# Fitting an antibody to YhbY

The surface this antibody Fv covers on YhbY, a ribosome assembly RNA-binding protein from Bacillota, spans a helix, neighbouring strands and a loop, mixing hydrophobic and charged side chains.

Target: MITGKQRAYLRKMAHQLEPIFQIGKEGVTDAFIDGLNKALTKREILKVHILETAMLDTRDTCNYVAERLGAEPVQAIGNKFIIYRKSDEEKYRKIELPRK

Starting design: VH: QVQLKQSGPGLVQPGGSLSITCTVSGFSLEDYGVHWVRQSPGKGLEWLGVILFFGYTYYNTPFTSRLSINKDNSKSQVFFKMNSLQSNDTAIYYCARGNDENNLPFAYWGQGTLVTVSA VL: DIQMTQSPVILSVSPGERVSFSCRASQSVDNLLHWYQQRTNGSPRLLIKYASELLSGIPSRFSGSGSGTDFTLSINSVESEDIADYYCQQNNNYPLTFGAGTKLELK

Backbone model:
């Protein structure tokens, strides 16, 4: 579990992220979770765009997706949310969190 | 060094299907997604969809029922197929790649494929 | 969908003049706004990413500014090779969207 200081650091990084993933009418599917899992391993931090047609609450969806992935919820604002997970593969570890 | 080469121009009859192959070099389809964009006199530049590095696809809403994007990583090829073409689908179709792995803006474009739908 | 509105449709200037291209988004795209140049018979060419970052190899006479909804591309001294169409594009929301373009021509 990351600290509030670490979460704030990640939110600053996330300002530059474009959403790679979107959630539409189908909602959060197993295929979507599998794709996010692979992408988190390579990138560690991801932004997701929830389309209006999904009819999902952004905070609840962020928390659900993060739990499914063993990831940390970083931010959920408007129709976008951000999750973080340290990569298990050393070559993809790029994010150094501030100390606790 | 990064290159995207598209199969040549197409003439399609109304109601027909369009297939374009984008062959890439200088990067791996396992590391980068490939987007499709078309350009027409009526609608200008229009994003059609993307196939992400792990194979997941997103399509722009007007095209979801008639567009499919697939790839073969070992052949470095992305396959664009669109069905039920009409005259307003006449356009130049592009494949494009982002500047880096984060799907940054389209820094690399294919040469374009002119597709004409004739009555 | 986020609508990108470019103005004017056509810019007519003399060589050496400064020009500015306007792009407005229907809602905030933060700095996820990019500029492309397209010459006759060419594919789009990325000039500026993230509103203000010039790509390597782009002449320094090009610059970009803005954030949120209002963005500007500028050429501080137009050269004949700059004759092209210019497009803005946002990546903040799906679907990704482009402006209709501004044509730059010399008098």

Every structure and binding outcome here is computed, not measured. Antibody residues carry HC (heavy chain) or LC (light chain) and are numbered sequentially along each chain; unlabelled residues are the target's. The parent is the best design so far.

## Variant 1

HC Tyr58 contacts Phe21 and Gln22, while HC Leu104 and LC Asn91 hydrogen-bond to Glu18. Does changing HC Tyr58 to Ala, HC Leu104 to Arg and LC Asn91 to Arg gain or lose affinity?

Prediction: It loses a great deal. No reliable pose emerges; losing the aromatic ring and crowding Glu18 are both possible causes.

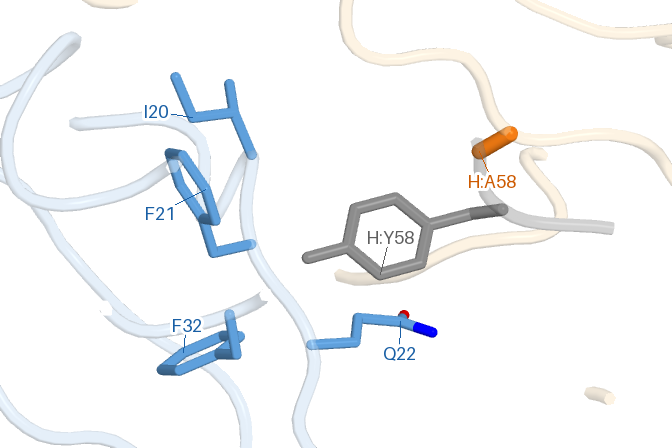
HC Tyr58 to Ala near Ile20, Phe21, Gln22 and Phe32, with the old side chain gray, the new orange and target residues blue. These views use one predicted model apiece and draw its polar contacts as dashes; the text goes by what most predictions agree on, which may be fewer bonds.

## Variant 2

True or false: changing those same heavy-chain positions, HC Tyr58 to Arg and HC Leu104 to Glu, weakens binding.

Prediction: True, greatly. The pose is again uncertain. Arginine may replace the ring poorly, and glutamate may repel Glu18.

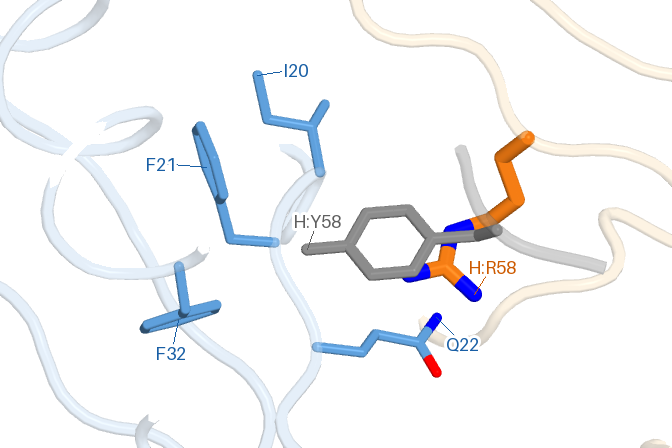
HC Tyr58 to Arg near Phe21 and Gln22.

## Variant 3

HC Asp31 salt-bridges Lys42; HC Phe53 rests against Ala39, Lys42 and Arg43. What should we expect from HC Asp31 to Tyr with HC Phe53 to Val?

Prediction: Much weaker binding. No dependable pose results, perhaps because the helix loses both a charge partner and a broad cover.

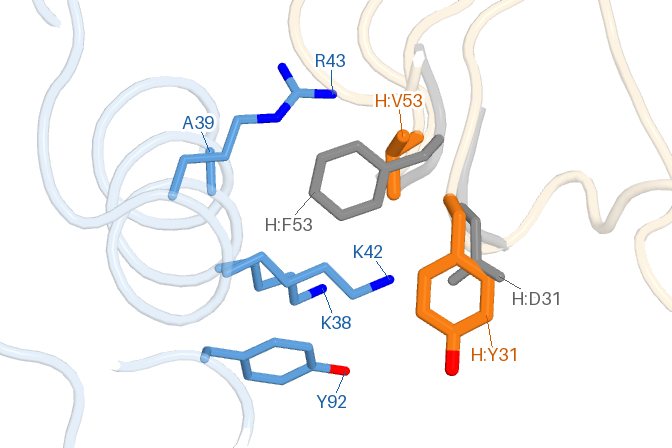
HC Asp31 to Tyr and HC Phe53 to Val, overlaid on the parent's pose near Ala39, Lys42 and Arg43.

## Variant 4

HC Asp31 pairs with Lys42; LC Asn92 grazes Pro19 and Lys80. Would HC Asp31 to Glu with LC Asn92 to Ser beat the parent?

Prediction: Probably not; it falls short. Charge is conserved, and without a trustworthy pose the loss goes unexplained.

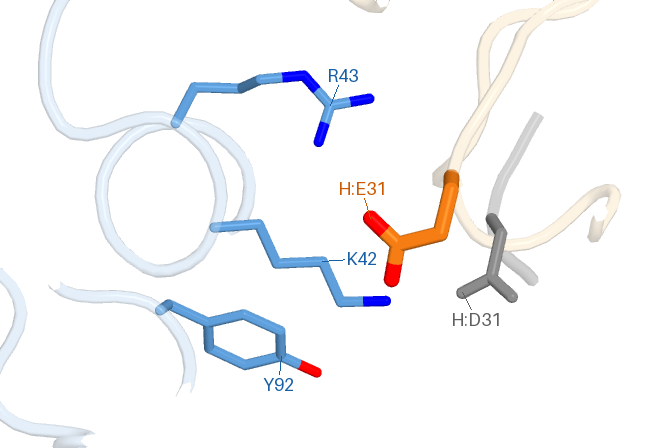
HC Asp31 to Glu near Lys42 and Arg43.

## Variant 5

In CDR-L1, LC Asp30 makes no lasting contact; in CDR-L3, LC Asn93 touches His49 and Lys80. Does affinity rise or fall with LC Asp30 to Glu and LC Asn93 to Gln?

Prediction: It rises sharply. LC Glu30 salt-bridges Lys80, which also bonds to LC Asn92, while LC Gln93 hydrogen-bonds to His49 and reaches Leu51. An extra methylene apiece probably supplies the reach. This becomes the parent.

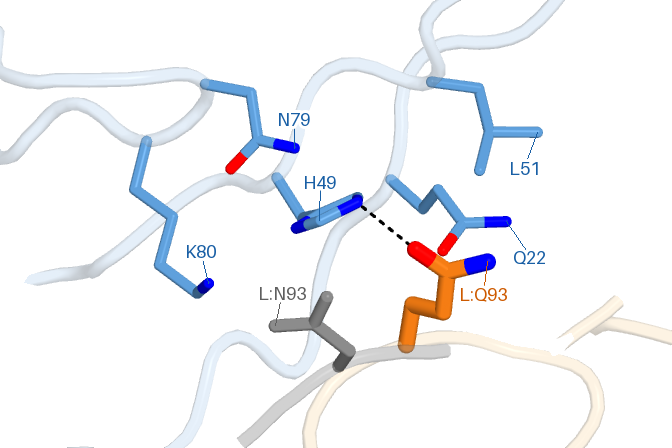
LC Asn93 to Gln near His49, Leu51 and Lys80.

## Variant 6

HC Tyr56 leans on Phe32, and HC Leu104 on Glu18. True or false: HC Tyr56 to Glu with HC Leu104 to Phe weakens binding.

Prediction: True, by a wide margin. HC Phe104 still touches Glu18, but HC Glu56 leaves Phe32 and the Lys80 salt bridge disappears. A carboxylate likely suits that aromatic neighbour poorly.

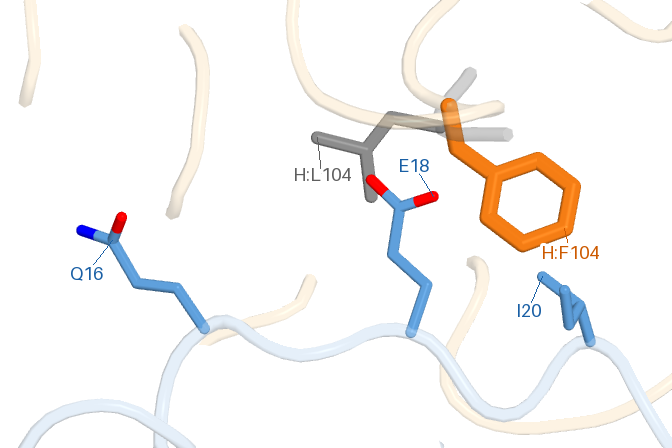
HC Leu104 to Phe near Gln16, Glu18 and Ile20.

## Variant 7

HC Phe53 covers the helix; LC Glu53 only brushes Gln16. What is the expected effect of HC Phe53 to Gly with LC Glu53 to Leu?

Prediction: Greatly diminished binding. No pose is convincing. As in variant 3, losing the ring is a plausible culprit.

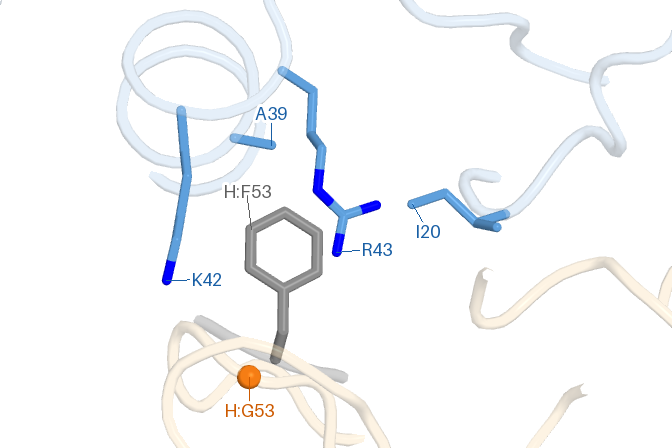
HC Phe53 to Gly, overlaid on the parent's pose near Ala39, Lys42 and Arg43.

## Variant 8

HC Leu104 touches Glu18; LC Tyr94 contacts Ile20 and Gln22, hydrogen-bonding to the Ile20 backbone. Would HC Leu104 to Met with LC Tyr94 to Phe outdo the parent?

Prediction: Probably not; it binds less well. HC Met104 stays on Glu18, but LC Phe94 loses Ile20, suggesting that the tyrosine hydroxyl anchors the ring.

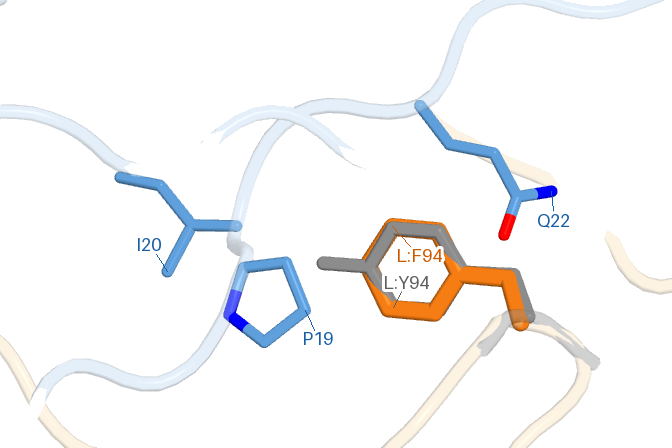
LC Tyr94 to Phe near Pro19, Ile20 and Gln22.

## Variant 9

HC Phe54 lies against Phe21, Gly35, Lys38 and Ala39; LC Asn91 bonds to Glu18. Do HC Phe54 to Asn and LC Asn91 to Ser gain or lose affinity?

Prediction: They gain. HC Asn54 keeps Phe21 and hydrogen-bonds to the Gly35 backbone; LC Ser91 retains the Glu18 bond. HC Leu52 and HC Phe53 now reach Ile20, so less bulk may let CDR-H2 settle closer. Both substitutions carry forward.

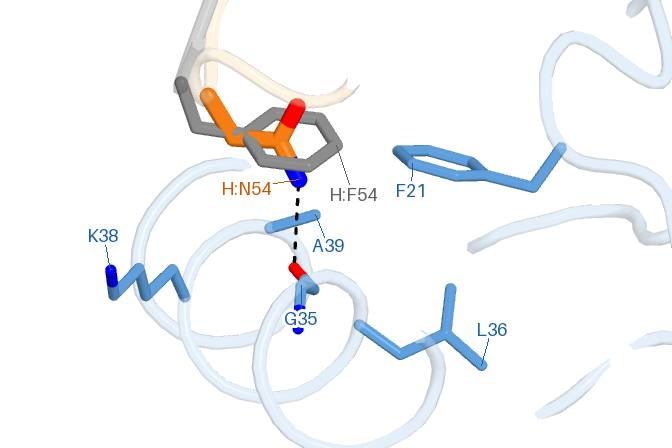
HC Phe54 to Asn near Phe21, Gly35, Lys38 and Ala39.

## Variant 10

HC Thr57 has no steady partner, the HC Glu101 backbone bonds to Arg43, and HC Leu104 contacts Glu18. True or false: HC Thr57 to Ile, HC Glu101 to Lys and HC Leu104 to Met together weaken binding.

Prediction: False; binding improves. HC Met104 extends to Pro19 and Ile20, HC Lys101 lies along Arg43, and HC Ile57 stays uninvolved. Added packing may help, though methionine also appeared in the weaker variant 8. All three are kept.

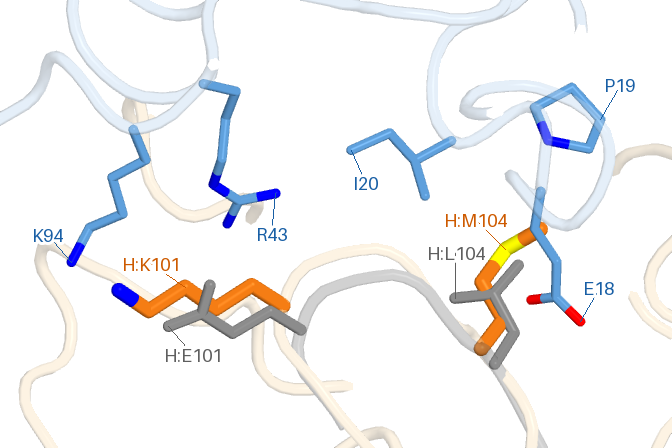
HC Leu104 to Met and HC Glu101 to Lys near Glu18, Ile20 and Arg43.

## Variant 11

In CDR-H3, HC Asn102 touches Leu17 and hydrogen-bonds to Arg43; HC Asn103 touches Glu18. What should HC Asn102 to Asp with HC Asn103 to Thr do?

Prediction: Enhance binding. HC Asp102 salt-bridges Arg43 and meets Ile20, while HC Thr103 stays on Glu18. The charge pair is the likelier contributor. This is the new parent.

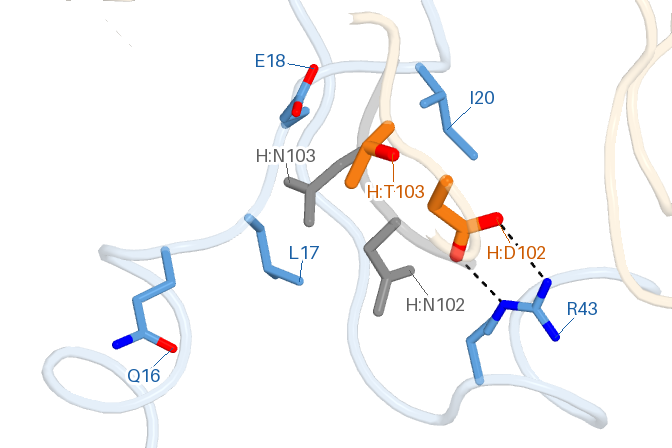
HC Asn102 to Asp and HC Asn103 to Thr near Glu18, Ile20 and Arg43.

## Variant 12

HC Asp102 pairs with Arg43, and LC Asn92 bonds to Lys80. Would HC Asp102 to Arg with LC Asn92 to Tyr beat the parent?

Prediction: Probably not; it falls far short. LC Tyr92 adds bonds to His49 and Asn79, but LC Gln93 loses its His49 bond. HC Arg102 shifts to Leu17 and Glu18, plausibly repelled by Arg43.

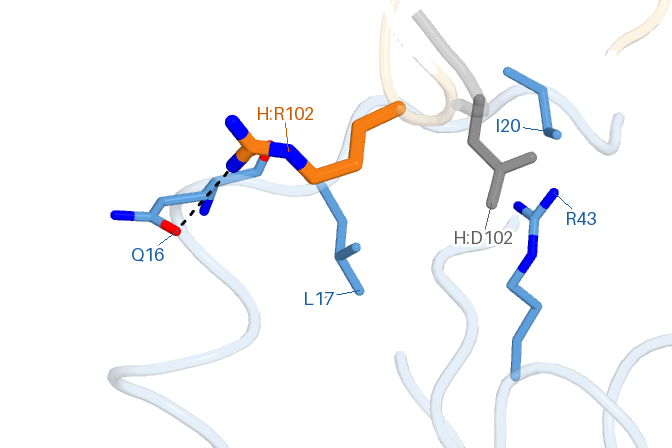
HC Asp102 to Arg near Leu17, Ile20 and Arg43.

## Variant 13

LC Ser91 now only skims Glu18 and Pro19; LC Tyr94 holds Ile20 and Gln22. Does affinity rise or fall with LC Ser91 to Arg and LC Tyr94 to Asn?

Prediction: It falls steeply. No reliable pose remains. Arginine may be too large, and asparagine too short.

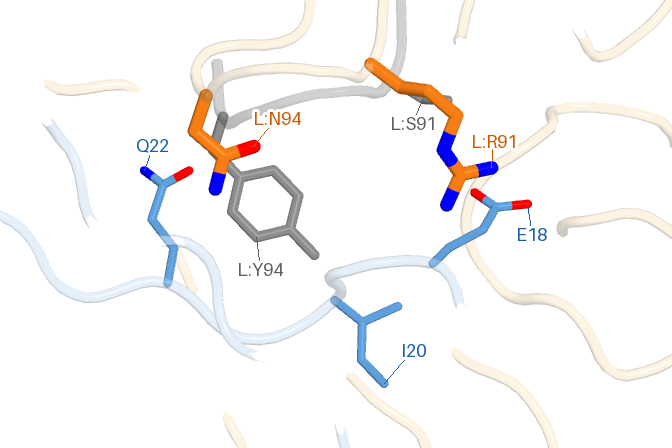
LC Ser91 to Arg and LC Tyr94 to Asn, overlaid on the parent's pose near Glu18, Ile20 and Gln22.

## Variant 14

HC Asp31 and HC Asp102 pair with Lys42 and Arg43, respectively. True or false: HC Asp31 to Gly with HC Asp102 to Ser weakens binding.

Prediction: True, severely. Both salt bridges vanish, and new light-chain contacts with Gln16 apparently cannot compensate.

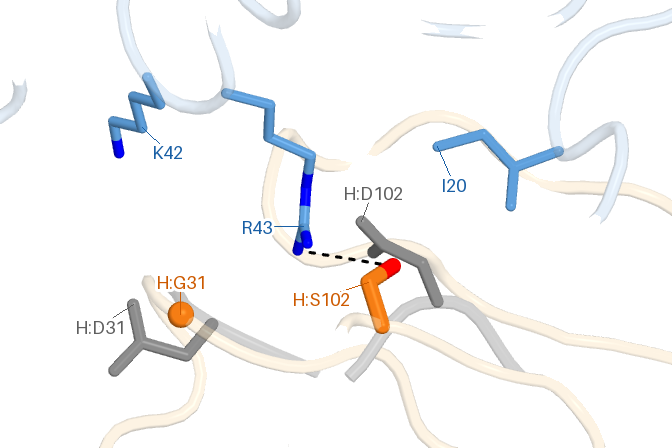
HC Asp31 to Gly and HC Asp102 to Ser near Lys42 and Arg43.

## Variant 15

HC Asn54 contacts Phe21 and Gly35; LC Ser91 sits near Glu18. What do we expect from HC Asn54 to Phe with LC Ser91 to Lys?

Prediction: Much weaker binding. The ring regains its helix contacts at the cost of the Gly35 bond, and LC Lys91 forms no salt bridge. HC Leu52 and HC Asp102 lose packing, suggesting that bulk disturbs the fit.

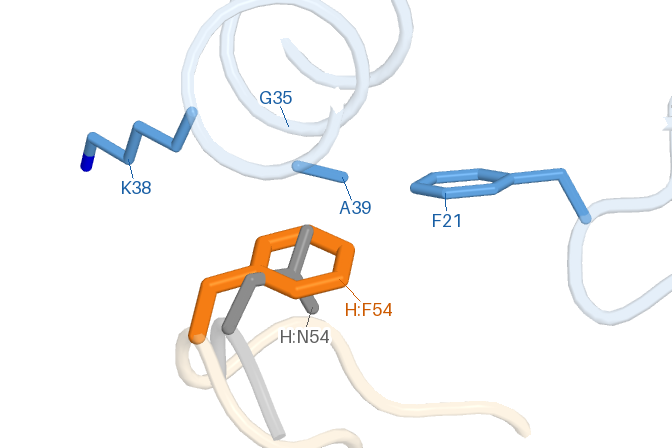
HC Asn54 to Phe near Phe21, Gly35, Lys38 and Ala39.

## Variant 16

HC Asp31 and HC Asp102 hold Lys42 and Arg43; LC Tyr50 bonds to Glu18. Would HC Asp31 to Thr, HC Asp102 to Tyr and LC Tyr50 to Ser surpass the parent?

Prediction: Probably not; it falls short. HC Tyr102 finds Leu17 and Glu18, but that seems not to repay two lost salt bridges and the LC Tyr50 hydrogen bond.

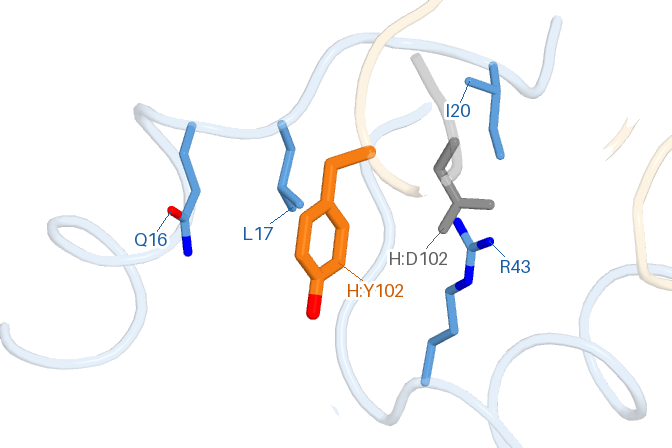
HC Asp102 to Tyr near Leu17, Ile20 and Arg43.

## What this target wants

The best design is variant 11, predicted to bind far better than the start.

Final design: VH: QVQLKQSGPGLVQPGGSLSITCTVSGFSLEDYGVHWVRQSPGKGLEWLGVILFNGYIYYNTPFTSRLSINKDNSKSQVFFKMNSLQSNDTAIYYCARGNDKDTMPFAYWGQGTLVTVSA VL: DIQMTQSPVILSVSPGERVSFSCRASQSVENLLHWYQQRTNGSPRLLIKYASELLSGIPSRFSGSGSGTDFTLSINSVESEDIADYYCQQSNQYPLTFGAGTKLELK

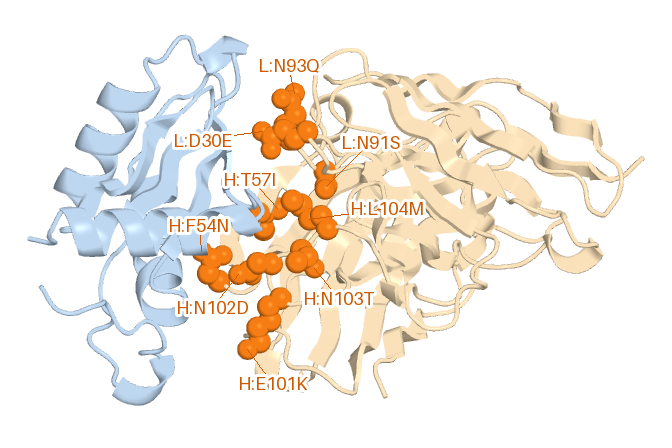
The final complex, target pale blue and antibody pale orange, with side chains that differ from the start as orange spheres.

Substitutions always came in groups, so individual roles are inferred. The predictions favor acids facing the target's basic residues: HC Asp31 for Lys42, HC Asp102 for Arg43 and LC Glu30 for Lys80. They favor aromatics at HC 53 over the helix, HC 56 on Phe32 and HC 58 on Phe21, with LC Tyr94 bonding to the Ile20 backbone. Glutamine suits LC 93 beside His49, methionine suits HC 104 beside Glu18 and Ile20, and small polar residues suit HC 54 and LC 91.

They disfavor removing those acids or rings, charging HC 104, and placing a long basic side chain at LC 91, even with Glu18 nearby.